# Changing a minibinder for an archaeal nuclease-domain protein

A histidine sits on a helix of the target, offering a ring that can both hydrogen-bond and rest against nonpolar side chains. Nearby lie strands bearing valine and isoleucine, and a highly charged loop. The target is an archaeal Phage-Barnase-EndoU-ColicinE5/D-RelE like nuclease 3 domain-containing protein, and its partner is a helical minibinder of 92 residues.

Target sequence: MDVIIFEVNDKTGRKIRLTKRAWTHIREEHPEIVDPEEIAKVLKMPNKILSSDRDDSVGWYFLYKKERKEYLKVSAKYLNGEGFIITAHHTTKLQ

Starting binder: LYRAIVGLVRDIVREVMIELGEPVEPGFLSLLTSEYYNNFGDAAAEVVEAEGIAPEEVNIARALSVPRLRAVYEETRSAVRAHLERLQRKRQ

Modelled complex:
């Protein structure tokens, strides 16, 4: 089992976890995301939750960041009523 | 080393997508790559370091020729294939 950075309930009550491996990947690909608490906020208070059109076991959570004029998008894989974060990045698109 | 390992995982995902006739769309390729890097990247990195493989030589051809890296490649490939086949079955 990987080291867990955090575990939170999302807006709908689903338990979502961020592992150290996923956090490392996010930090390497998107170095502007420096605080894992920003990711937790997106899960708890998203403007929008969507499903991936290619894989309905993947949920997308969006929270608008006024200072960046972009959404912070968090992608989570759902498994057995829980979830784990795959990646996160900023985007202007709700897709 | 990070880029080399992510590149290897991406090449594996792309290879399986092509074999199964899945459209190789950048967004979906990136999503699957992130998922499978999270699952297998540490194992691949450990082998690459232990075998002394230079980052620029980390690719599928090298994985097929180095038994310990081949094992990680096959495991990753099998997982990606099973995942995509499940998605295909759901669409039928």
């Amino acid at each position: 089992m990987d080291v867990i950075i955090f575990e939170v309930n999302d807006k709908t009550g689903r338990k979502i976890r961020l592992t150290k491996r996923a956090w490392t990947h996010i930090r390497e690909e998107h170095p502007e995301i420096v605080d894992p608490e920003e990711i937790a906020k997106v899960l708890k208070m998203p403007n929008k939750i969507l499903s991936s059109d290619r894989d309905d076991s993947v949920g997308w959570y969006f929270l608008y960041k006024k200072e960046r004029k972009e959404y912070l998008k968090v992608s989570a894989k759902y498994l057995n009523g829980e979830g784990f974060i795959i990646t996160a990045h900023h985007t202007t698109k709700l897709q | 080393l990070y880029r080399a390992i992510v590149g290897l995982v991406r090449d594996i995902v792309r290879e399986v997508m092509i074999e199964l006739g899945e459209p190789v769309e950048p967004g979906f390729l990136s999503l699957l790559t992130s998922e499978y890097y999270n699952n297998f990247g540490d194992a691949a990195a450990e082998v690459v370091e232990a075998e002394g493989i230079a980052p620029e030589e980390v690719n599928i051809a090298r994985a097929l020729s180095v038994p310990r890296l081949r094992a990680v490649y096959e495991e990753t490939r099998s997982a990606v294939r099973a995942h995509l086949e499940r998605l295909q079955r759901k669409r039928q």

Every structure and binding outcome here comes from computation, with nothing measured at the bench. Each mutant is built from and compared with the current lead, initially the starting binder.

## P23A and L31F

The binder's loop residue Pro23 hydrogen-bonds through its backbone to target Arg54, while Leu31 on helix 2 rests against target Val58 and Ile86. This mutant is predicted to bind far worse and is dropped. No reliable bound arrangement emerges, so a loosened loop and a crowded phenylalanine are only possible explanations.

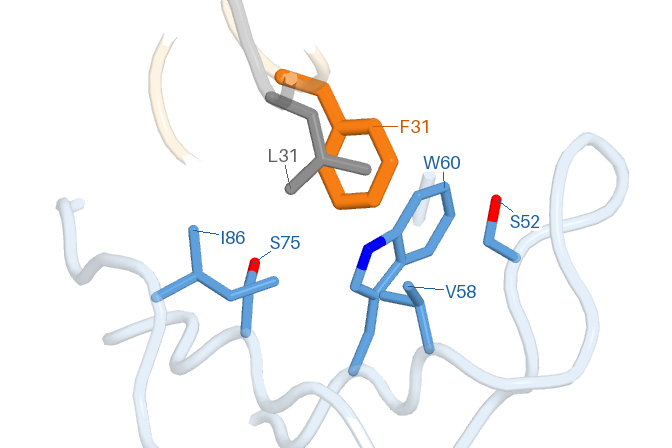
L31F near target Val58, Trp60 and Ile86, with the old side chain gray, the new one orange and target residues blue. Each close-up shows one of several predicted models, with close polar atoms joined by dashes; the discussion ignores those that don't recur across predictions.

## S34D

Ser34, on binder helix 2, touches and hydrogen-bonds to target His25. With aspartate, predicted binding is essentially unchanged, and serine stays. Asp34 preserves those contacts and reaches target Thr87, apparently to little benefit.

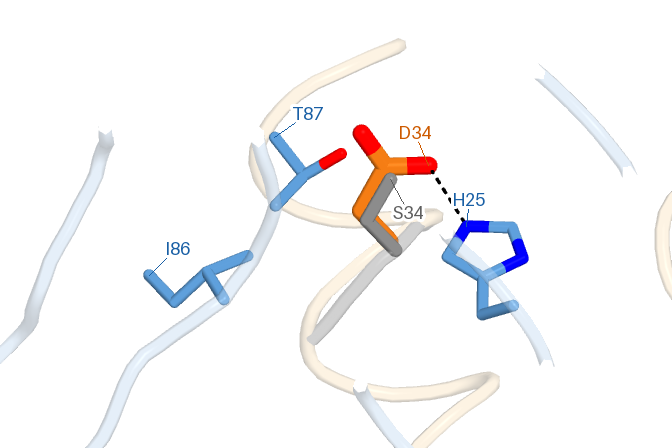
S34D beside target His25, Ile86 and Thr87.

## E25Q and E35F

The binder's loop residue Glu25 forms a salt bridge with target Arg54, as Glu35 on helix 2 does with target Lys77. Replacing both is predicted to destabilize the complex severely, and neither change is kept. The binder cannot be placed with confidence, plausibly because both charges are gone.

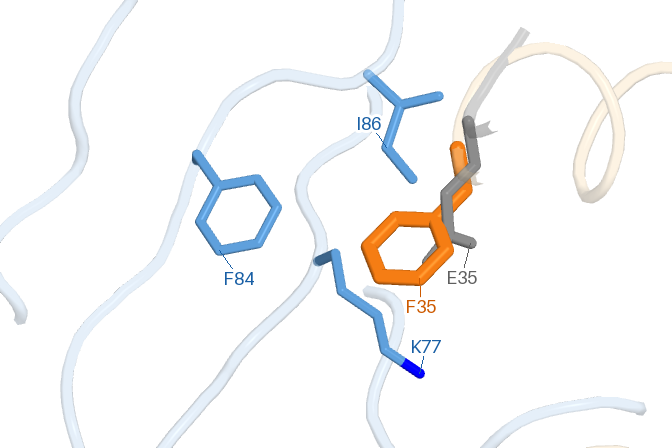
E35F with target Lys77, Phe84 and Ile86.

## Y2H and N38L

Tyr2, on binder helix 1, hydrogen-bonds to target His25 and Glu29. Asn38, on helix 2, touches target Ala22 and bonds to the backbone of target Ile86. The mutant is predicted to bind better and becomes the current lead.

His2 retains the tyrosine's hydrogen bonds, while Leu38 nestles among target Arg21, Ala22, His25 and Ile86. Covering their nonpolar surfaces may outweigh the lost backbone bond, though either change could contribute.

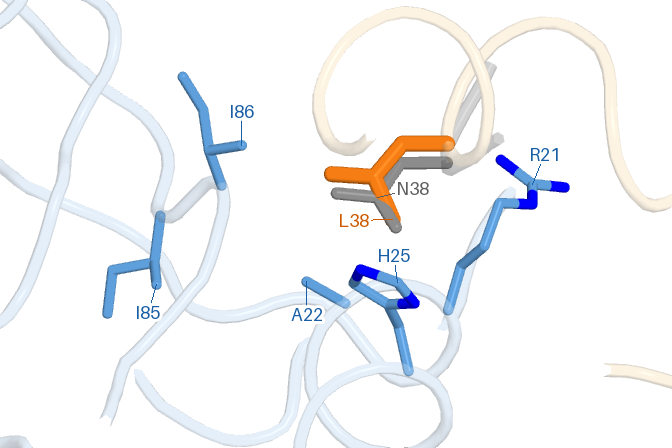
N38L among target Arg21, Ala22, His25 and Ile86.

## L38S

The binder's new Leu38, lodged between the target's helix and Ile86, becomes serine. Predicted binding falls sharply, so leucine stays. Ser38 only grazes target Arg21, suggesting that a small polar group cannot fill this spot.

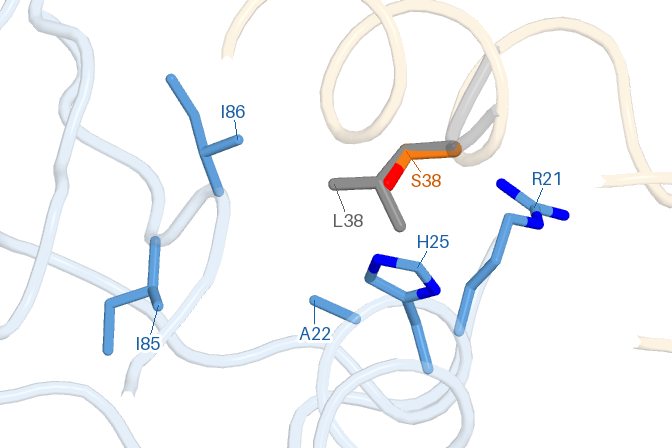
L38S facing target Arg21, Ala22, His25 and Ile86.

## H2Y and M17W

On binder helix 1, His2 hydrogen-bonds to target His25 and Glu29, and Met17 brushes target Arg54. The pair is predicted to destabilize the complex greatly and is discarded.

Tyr2 keeps the hydrogen bonds and Trp17 remains peripheral, but binder Pro23 loses its bond to Arg54 and Leu38 leaves His25. The larger rings may shift how the binder sits.

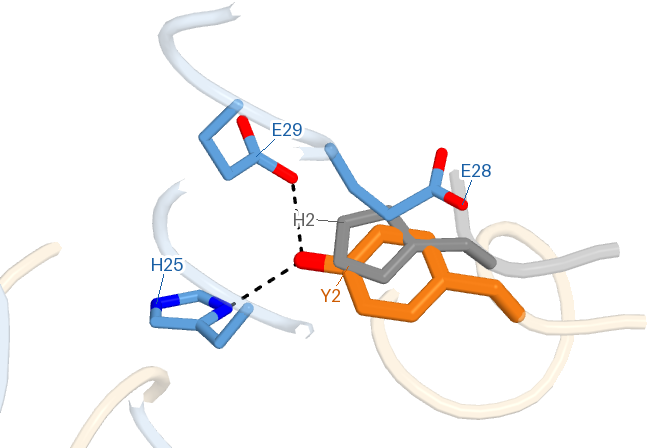
H2Y alongside target His25, Glu28 and Glu29.

## E22L and L31I

Glu22, in the binder's loop, pairs with the positive charge of target Arg54, and binder Leu31 touches target Val58. This mutant is predicted to bind worse, leaving the current lead in place. Ile31 contacts target Ile86 instead, while Arg54 loses both that salt bridge and its bond to binder Pro23, a likely cost.

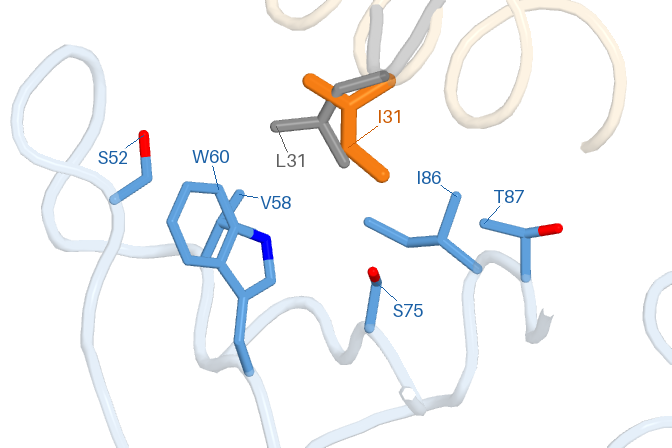
L31I near target Val58, Trp60 and Ile86.

## V6N and F28T

Val6, on binder helix 1, skims target His25 and Glu29, while Phe28 on helix 2 lies against target Arg54. Much worse binding is predicted, and both changes are set aside.

Asn6 gains a hydrogen bond to Glu29, but Thr28 makes no lasting target contact. An aromatic face suits arginine's broad side chain, and threonine is probably too short to substitute.

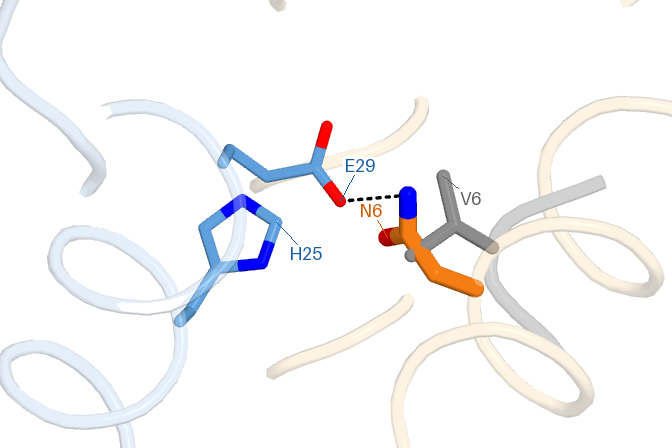
V6N next to target His25 and Glu29.

## V6A and F28M

The same binder positions change again: Val6, at the edge of the target's helix, and Phe28, against target Arg54. The result is a large predicted destabilization, so the current lead stands. With no dependable bound structure, the cause is uncertain, though losing the aromatic ring would fit.

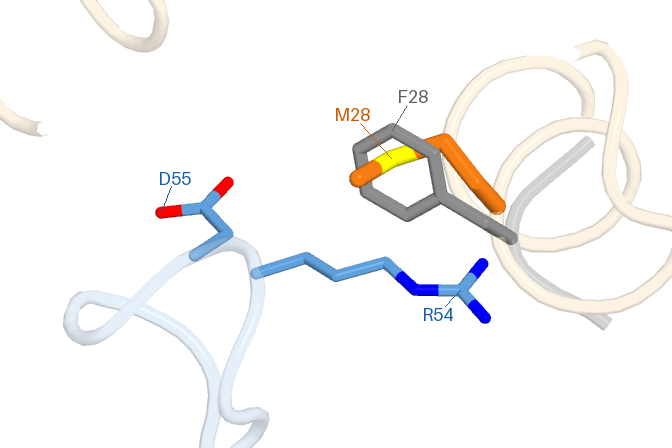
F28M beside target Arg54 and Asp55.

## Y37F

Tyr37, on binder helix 2, leans on target His25. Removing its hydroxyl is predicted to stabilize the complex, and Phe37 joins the current lead. The ring still meets His25, so the contacts do not explain the gain. Perhaps the hydroxyl was partly shielded from water without a bonding partner.

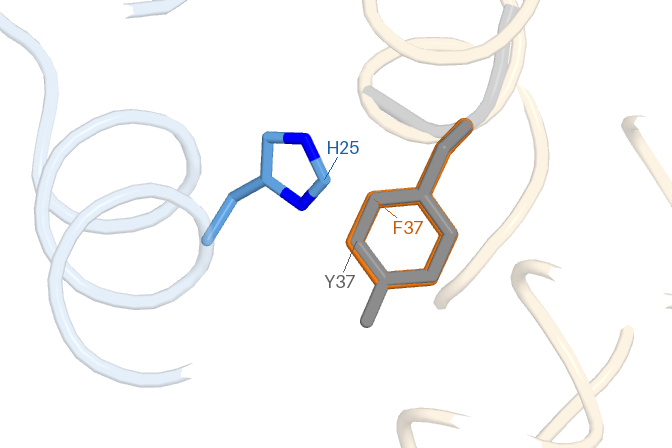
Y37F against target His25.

## V6A and K90P

Binder Val6 lightly contacts target His25 and Glu29, and Lys90 on helix 4 forms a salt bridge with target Asp56. This mutant is predicted to bind much worse and is dropped.

Ala6 just reaches Glu29, and Pro90 has no stable partner. Proline removes the charge and may distort the helix, although the smaller side chain at position 6 could also matter.

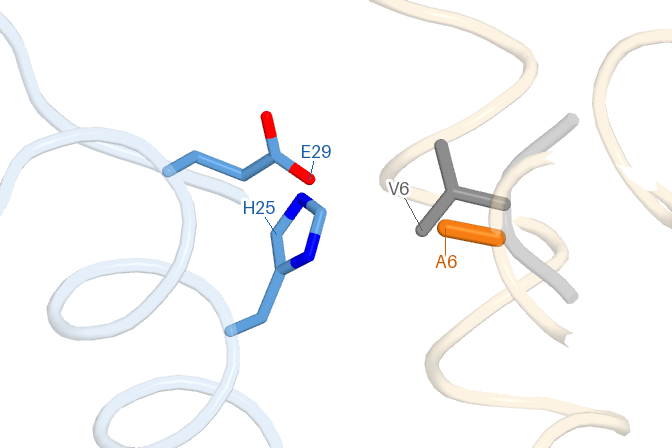
V6A near target His25 and Glu29.

## F28L and L38M

Binder Phe28 covers target Arg54, and Leu38 sits among target Arg21, Ala22, His25 and Ile86. Together these changes are predicted to destabilize the complex heavily, and neither is retained. No trustworthy placement results. Both replacements are nonpolar, hinting that shape matters at one or both positions.

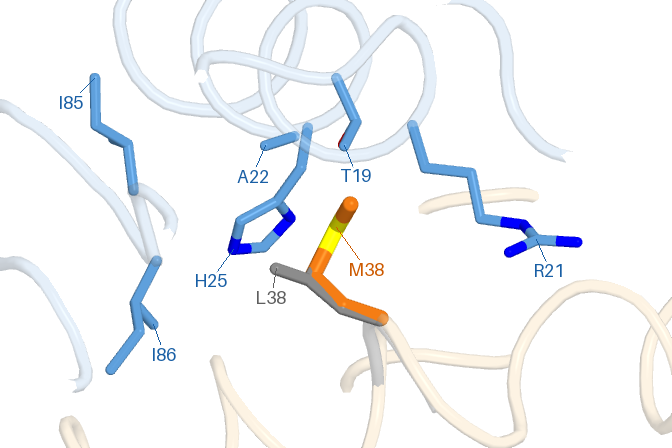
L38M, overlaid on the earlier design's pose, with target Arg21, Ala22, His25 and Ile86.

## A71E

Ala71, on binder helix 4, has no persistent contact with the target. Predicted binding stays about level, and the current lead keeps alanine. Binder His83 gains a hydrogen bond to target Lys77, but Glu71 itself seems too distant to matter.

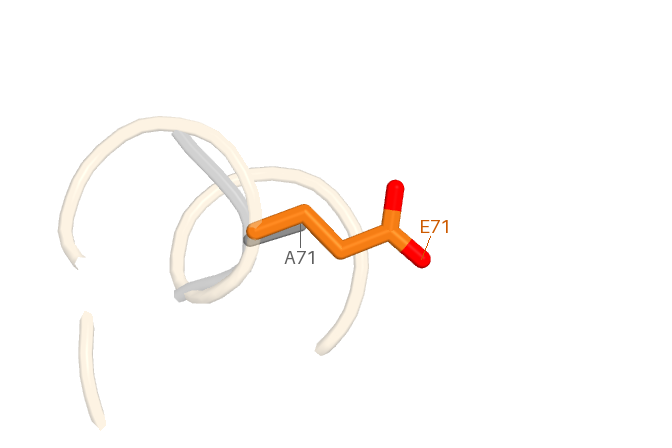
A71E, with no target residue close enough to show.

## H2Y and F37N

In the current lead, His2 rests on target Glu28 and Phe37 on target His25. The mutant is predicted to bind far worse and goes no further. Tyr2 hydrogen-bonds to target His25 and Glu29, but Asn37 scarcely reaches His25. Lost ring packing is a plausible cause, though tyrosine may share the blame.

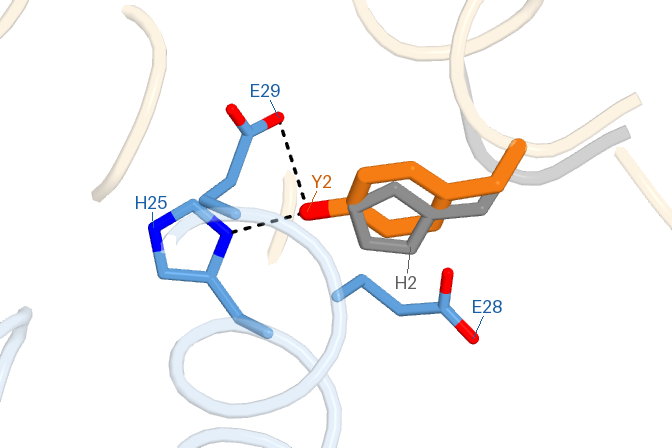
H2Y with target His25, Glu28 and Glu29.

## E35L

Binder Glu35 forms a salt bridge with target Lys77 and touches target Ile86, while lying near the like-charged target Asp55. Leucine is predicted to destabilize the complex markedly, so glutamate remains. Leu35 settles against target Phe84 and Ile86, but that nonpolar contact apparently falls far short of replacing the charge pair.

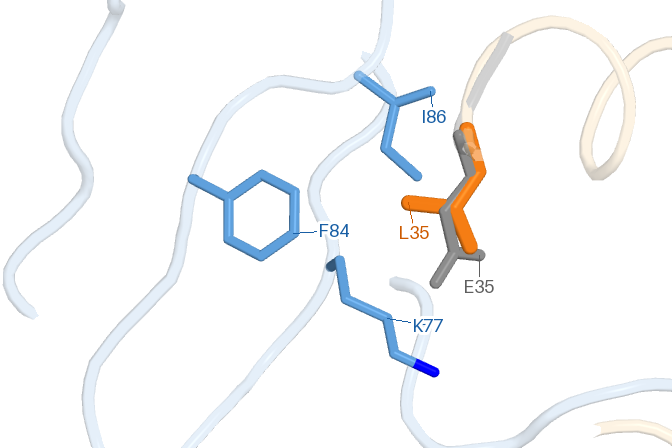
E35L among target Lys77, Phe84 and Ile86.

## L31Q and S34D

On binder helix 2, Leu31 touches target Val58 and Ser34 hydrogen-bonds to target His25. This mutant is predicted to bind better and becomes the current lead.

Gln31 keeps the Val58 contact and adds hydrogen bonds to target Ser52 and Trp60. Asp34 still bonds to His25 and also meets target Ile86 and Thr87, while binder Arg91 gains a bond to target Arg54's backbone. S34D alone was neutral earlier, which points toward glutamine's polar tip, but L31Q is never tested alone and the changes may cooperate.

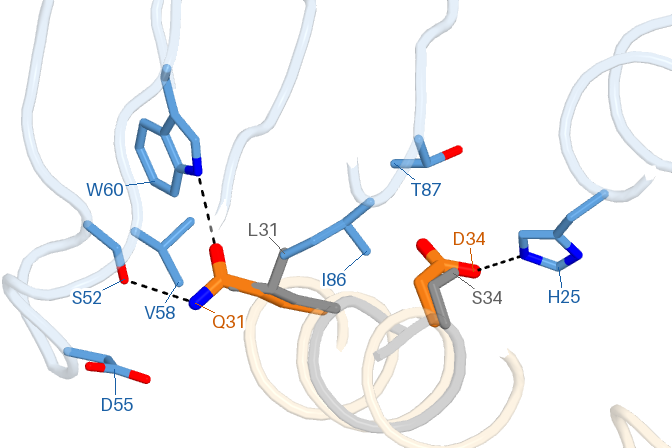
L31Q and S34D with target His25, Ser52, Val58, Trp60, Ile86 and Thr87.

## The final design

The best design carries Y2H, L31Q, S34D, Y37F and N38L. It is predicted to bind far better than the start, with a confidently modelled interface.

Final sequence: LHRAIVGLVRDIVREVMIELGEPVEPGFLSQLTDEYFLNFGDAAAEVVEAEGIAPEEVNIARALSVPRLRAVYEETRSAVRAHLERLQRKRQ

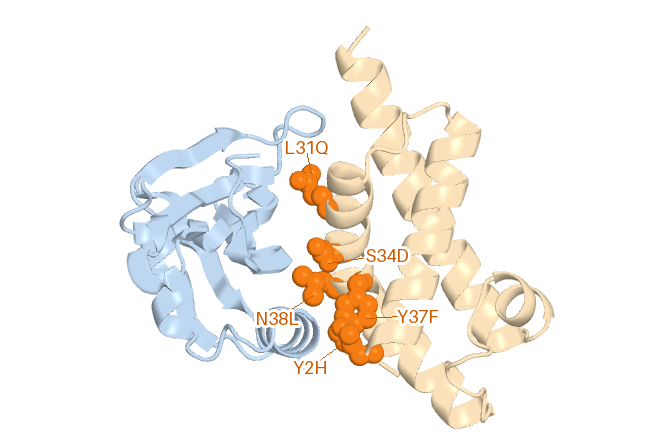
The final complex, with the target pale blue, the binder pale orange and side chains that differ from the start as orange spheres.

## What this target wants

The predictions favor an interface built around binder helix 2. Single changes give the clearest evidence: leucine at 38 between the target's helix and Ile86, phenylalanine at 37 against target His25, and glutamate at 35 opposite target Lys77.

Paired changes suggest, less firmly, an aromatic ring at 28 and an acid at 22 for target Arg54, glutamine at 31 for target Ser52 and Trp60, and histidine at 2 beside the target's helix. Position 34 accepts serine or aspartate as a hydrogen-bonding partner for His25. Binder Asp42 and Lys90 supply opposite charges for target Arg21 and Asp56.

The predictions disfavor a small polar residue at 38 and trading the salt bridge at 35 for nonpolar contact. Mutants that remove the ring at 28 or 37, or put proline at 90, also fare poorly, though each carries a second change.